Student: What is the target, and where does the nanobody sit on it?

Tutor: It is a maize pentatricopeptide repeat-containing protein, possibly just one domain. The site is a mostly helical surface with acidic and hydrophobic side chains.

Student: The target sequence is MLENGCTPNLVTYNIMIALQVKARNYCKIVKLYKGMQVAGFHPDKITYIIVMEVLGHCGHQDEAEAVFIEMRCDWDPDELVYGLLVDLWGKAVDVYKALG

The starting nanobody is QVQLQESGGGLVQAGGSLRLSCAASGNTFGIRRMGWYRQAPGKERELVAGIFRSGVAVYADSVKGRFTISRDNAKNTVYLQMNSLKPEDTAVYYCAVVVAPDGNYEDAEPYWGQGTQVTVSS

How should I read the results?

Tutor: All structures and outcomes are computed predictions, with no experiment behind them. Numbering is sequential along each chain, not by an antibody scheme.

Student: What does serine in place of the binder's Arg33 do?

Tutor: Predicted binding is sharply reduced. In CDR1, Arg33 rests against the target's Gln61 and Trp89 and hydrogen-bonds to the backbone of Leu88 and Trp89. Serine may be too short to substitute, and no reliable pose emerges.

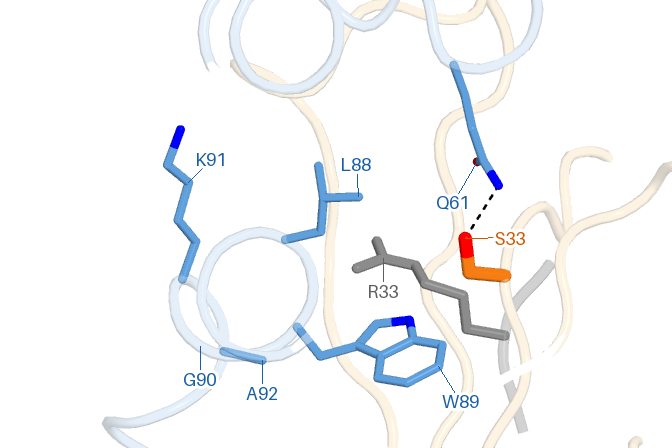
Serine in place of Arg33 near target Gln61 and Trp89, with the old side chain gray, the new orange and the target blue. Only one of the repeated predictions is pictured each time, with dashes for its possible hydrogen bonds; some don't hold up in repeat predictions, and the text doesn't count them.

Student: And leucine in place of Ser54, with isoleucine in place of Val58?

Tutor: This CDR2 variant ranks higher and becomes the current lead. Ser54 hydrogen-bonds to the target's Glu65; leucine keeps a bond through its backbone and adds contact with Ala66 and Ile69. Ile58, like valine, meets the target's Leu85, Val86 and Trp89. Greater hydrophobic coverage may help, but neither swap can be credited alone.

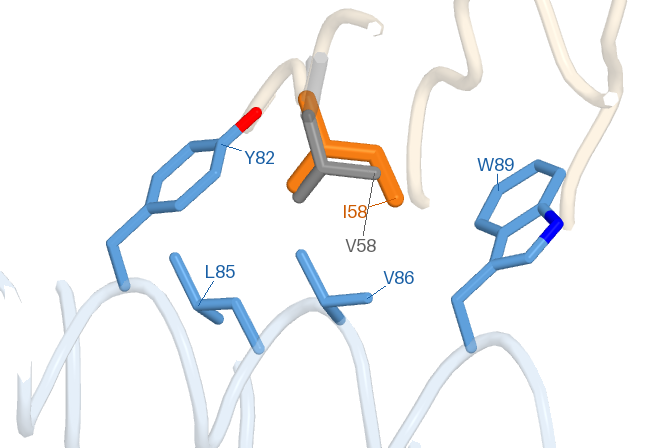
Isoleucine in place of Val58, beside target Leu85, Val86 and Trp89.

Student: Tyrosine in place of Glu106?

Tutor: It ranks far lower, with no dependable pose. This CDR3 glutamate only grazes the target's Cys58, so lost contacts hardly explain the drop.

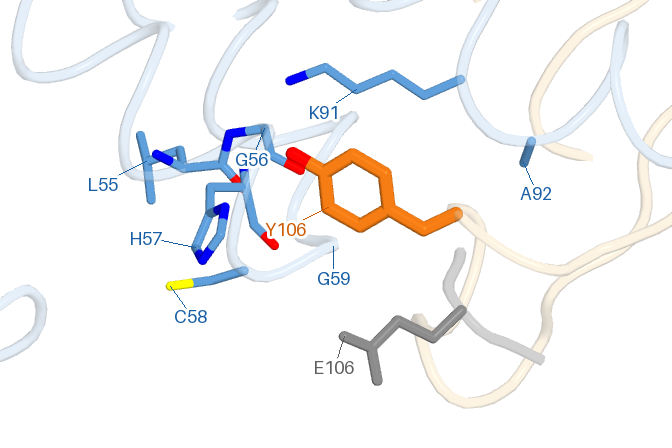
Tyrosine in place of Glu106, overlaid on the earlier pose near target Cys58 and Gly59.

Student: What about lysine in place of Gly55 and leucine in place of Tyr105?

Tutor: Predicted binding is essentially unchanged, so neither is kept. Lys55 preserves the backbone bond to the target's Glu65. Leu105 loses tyrosine's hydrogen bond to the target's Asp62 but gains a backbone bond to Gly59 and contact with Ala92, perhaps an even trade.

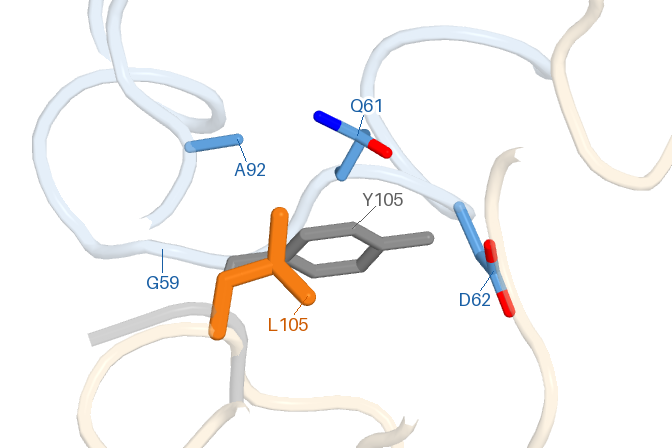
Leucine in place of Tyr105, near target Gly59, Gln61, Asp62 and Ala92.

Student: Suppose we put tyrosine in place of Phe52, isoleucine in place of Val56, serine in place of Gly103 and glutamine in place of Glu106?

Tutor: The variant ranks much worse and cannot be placed with confidence. Phe52 lies against the target's Glu65, Leu88 and Trp89, and Val56 against Glu65, Phe68, Ile69 and Leu85; the other positions scarcely reach the target. Crowding that largely hydrophobic patch is plausible, though no swap is isolated.

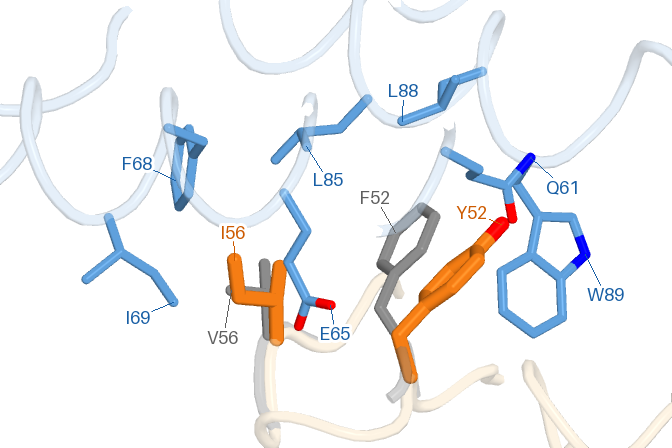
Tyrosine in place of Phe52 and isoleucine in place of Val56, overlaid on the earlier pose near target Glu65, Leu85 and Trp89.

Student: Asparagine in place of Arg33?

Tutor: Predicted binding is improved, making this the current lead. Asparagine keeps arginine's hydrogen bond to the target's Gln61 and its contact with Trp89, while the binder's Phe52 gains contact with the target's Leu85. A compact amide may let the surfaces settle together while reaching further than serine.

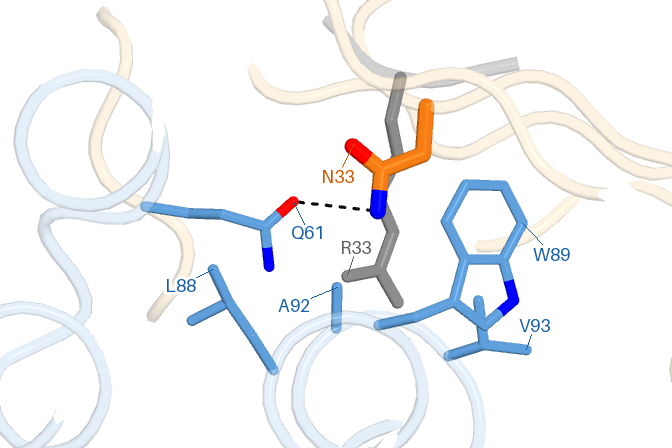
Asparagine in place of Arg33, beside target Gln61 and Trp89.

Student: How does arginine in place of Glu106 fare?

Tutor: It ranks about level and is not kept. Glutamate has no lasting target contact here, and arginine only brushes the target's Cys58, so reversing the charge seems to matter little.

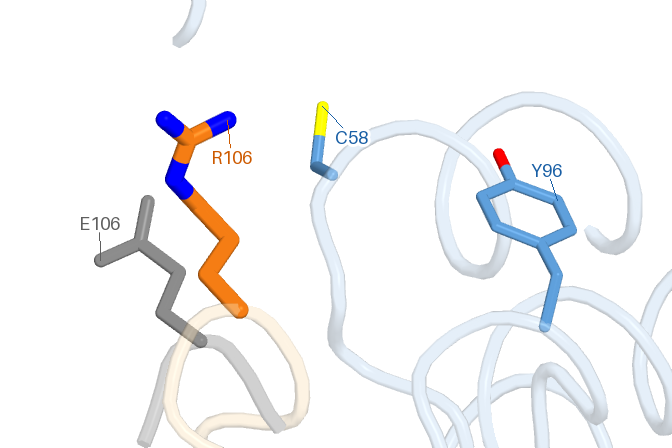
Arginine in place of Glu106, near target Cys58 and Tyr96.

Student: Phenylalanine in place of Gly35, plus tyrosine in place of Glu106?

Tutor: Predicted binding is greatly reduced, and the pose becomes uncertain. Gly35 in CDR1 skims the target's Trp89, where a ring might not fit. But Tyr106 alone already causes a large drop, so the phenylalanine's share is unknown.

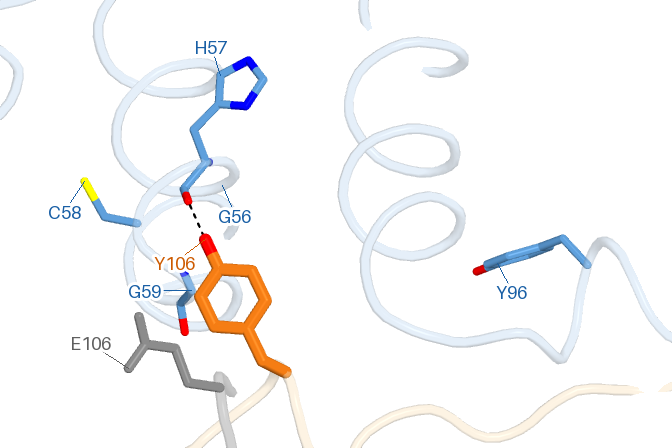
Tyrosine in place of Glu106, near target Cys58, Gly59 and Tyr96.

Student: And alanine in place of Glu106?

Tutor: Predicted binding is about the same, and the current lead stays. Alanine makes only glancing contact with the target's Tyr96, and the glutamate appears dispensable.

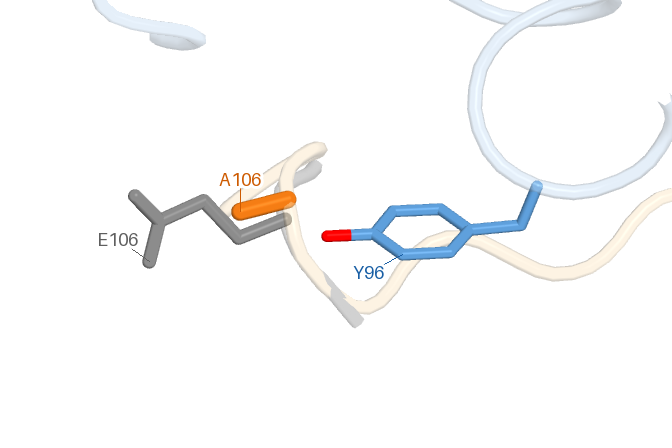
Alanine in place of Glu106, near target Tyr96.

Student: Proline in place of Ala57?

Tutor: It ranks no higher or lower to speak of, and is set aside. Neither side chain steadily contacts the target. CDR2 seems to tolerate the stiffer residue, although neighbouring Ile58 loses touch with the target's Val86.

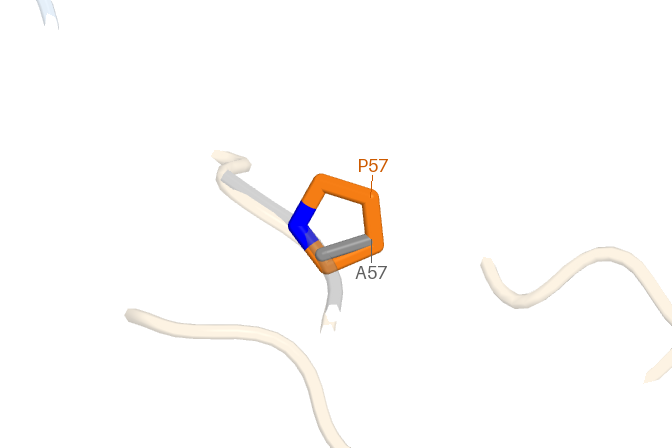
Proline in place of Ala57, with no target residue close enough to draw.

Student: What of threonine in place of Gly55 with proline in place of Val98?

Tutor: That ranks worse. Thr55 retains the backbone bond to the target's Glu65, but in CDR3, Pro98 meets only the target's Val93, whereas valine also meets Ala92. Hydrogen bonds from the binder's Asn33 to Gln61 and Tyr105 to Asp62 disappear too, possibly outweighing a new salt bridge from its Arg53 to Asp62.

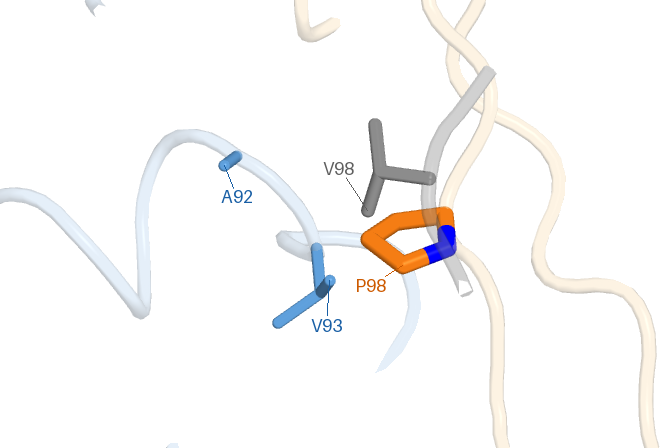
Proline in place of Val98, beside target Ala92 and Val93.

Student: Arginine in place of Leu54?

Tutor: Predicted binding is effectively unchanged, so leucine stays. Arginine keeps the same contacts with the target's Glu65, Ala66 and Ile69, and the binder's Arg53 gains a salt bridge to Asp62. The backbone bond to Glu65 may matter more than the side chain.

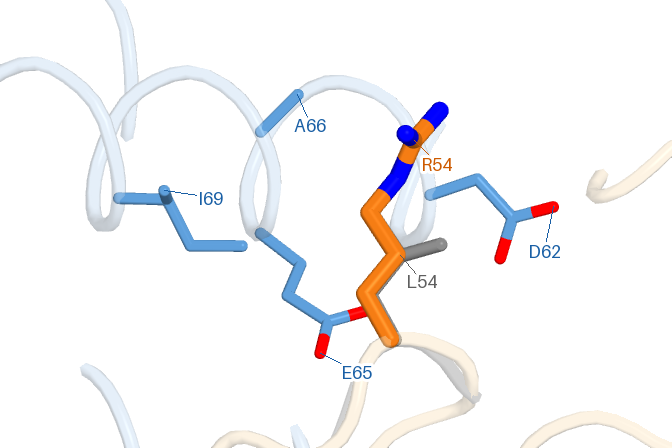
Arginine in place of Leu54, beside target Glu65, Ala66 and Ile69.

Student: Phenylalanine in place of Asn33?

Tutor: It ranks far lower, without a trustworthy pose. The ring cannot make asparagine's hydrogen bond to the target's Gln61, and is probably too broad and rigid beside Trp89.

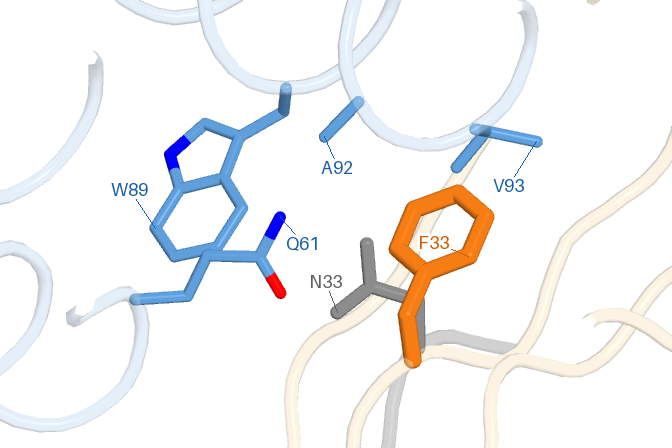
Phenylalanine in place of Asn33, near target Gln61 and Trp89.

Student: What happens with glycine in place of Leu54, proline in place of Ala57, and arginine in place of both Val98 and Glu106?

Tutor: Predicted binding is improved, and the current lead takes all these swaps. Gly54 gives up leucine's side-chain contacts but keeps the backbone bond to the target's Glu65, while Pro57 stays clear. Arg98 holds valine's contacts with the target's Ala92 and Val93 and adds a hydrogen bond to Ala92's backbone. Arg106 now rests on the target's Cys58 and Gly59. Pro57 and Arg106 are each neutral alone, which points to Arg98, Gly54 or the combination.

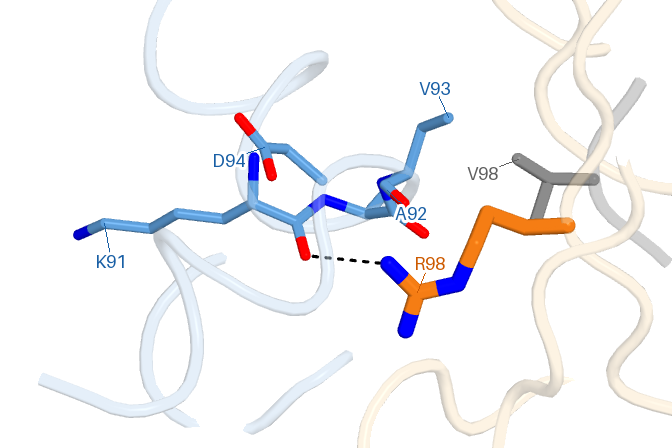
Arginine in place of Val98, beside target Ala92 and Val93.

Student: Asparagine in place of Gly50, with lysine in place of Arg98?

Tutor: The variant ranks much worse, and its placement is unreliable. Gly50 in CDR2 just reaches the target's Trp89, so a side chain could crowd it. Lysine keeps the charge but may miss arginine's bond to the target's Ala92. Either could be responsible.

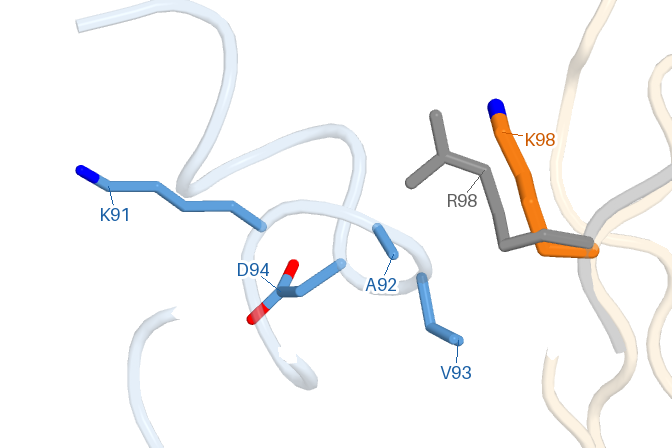
Lysine in place of Arg98, overlaid on the earlier pose near target Ala92 and Val93.

Student: How about tyrosine in place of Phe52, isoleucine in place of Gly54, valine in place of Ile58 and threonine in place of Arg98?

Tutor: Predicted binding is heavily reduced, with no settled pose. Phe52 and Ile58 both cover the target's Leu85 and Trp89, Gly54 bonds to Glu65, and Arg98 to Ala92. Tyr52 again accompanies a large drop, so its hydroxyl may suit this patch poorly, but it never appears alone.

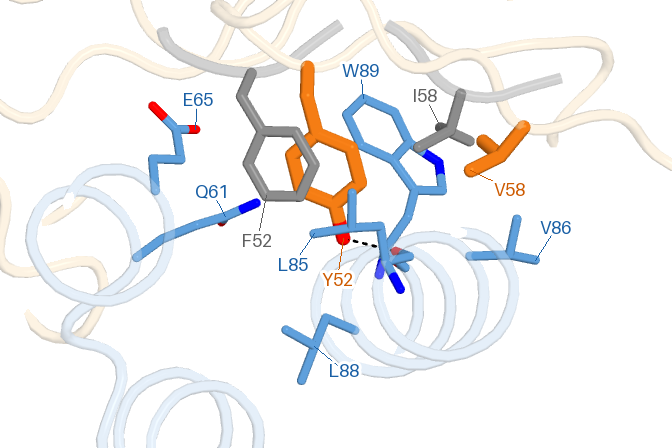
Tyrosine in place of Phe52 and valine in place of Ile58, near target Leu85, Val86 and Trp89.

Student: Methionine in place of Phe52 and isoleucine in place of Arg106?

Tutor: It ranks far lower. Methionine still meets the target's Glu65 and Trp89 but loses Leu85 and Leu88, whereas Ile106 keeps arginine's contacts with Cys58 and Gly59. Losing the flat ring is the likelier cause, though not an isolated one.

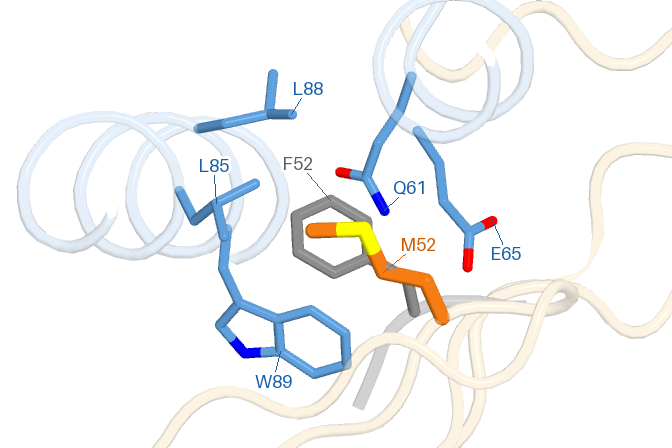
Methionine in place of Phe52, near target Glu65, Leu85, Leu88 and Trp89.

Student: And proline in place of Gly50?

Tutor: Predicted binding is steeply reduced, and no convincing pose is found. Proline may intrude on the space glycine leaves for the target's Trp89, or distort the binder's backbone.

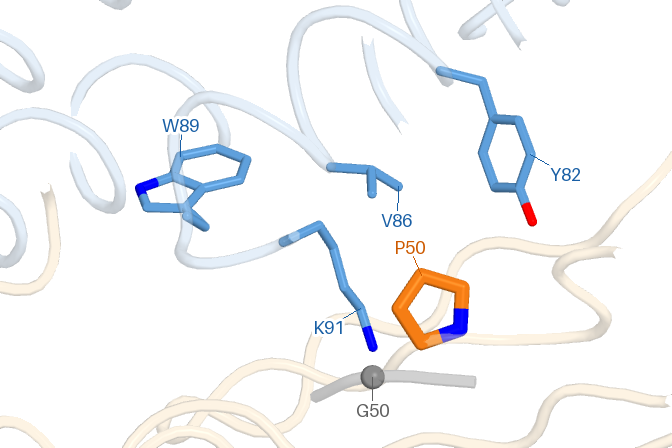
Proline in place of Gly50, near target Val86 and Trp89.

Student: Which design is best overall?

Tutor: The one carrying Asn33, Gly54, Pro57, Ile58, Arg98 and Arg106. It ranks far higher than the start, though its predicted interface is only moderately confident.

Its sequence is QVQLQESGGGLVQAGGSLRLSCAASGNTFGIRNMGWYRQAPGKERELVAGIFRGGVPIYADSVKGRFTISRDNAKNTVYLQMNSLKPEDTAVYYCAVRVAPDGNYRDAEPYWGQGTQVTVSS

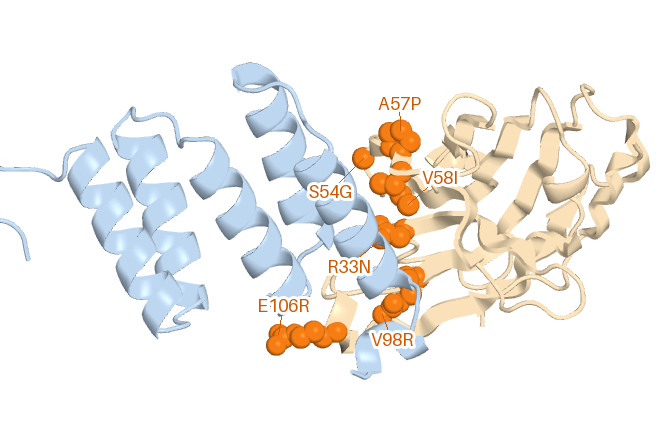
The final complex, with the target pale blue, the binder pale orange and side chains differing from the start as orange spheres.

Student: So what does this target want from a binder?

Tutor: The predictions favor enclosing the target's Trp89 with the binder's Asn33, Tyr37, Leu47, Phe52 and Ile58. Position 33 does best with a compact amide, 52 with phenylalanine, and 50 with glycine. Hydrophobic residues at 56 and 58 cover the target's Phe68, Ile69, Leu85 and Val86.

Around that core, they favor backbone bonds from binder positions 54 to 56 to the target's Glu65, a salt bridge from Arg32 to its Asp62, and, tentatively, arginine at 98 reaching its Ala92. Position 54 accepts varied side chains, and 57 accepts proline. They disfavor serine or phenylalanine at 33, proline at 50 and tyrosine at 106, and, on evidence from combined swaps only, replacing Phe52.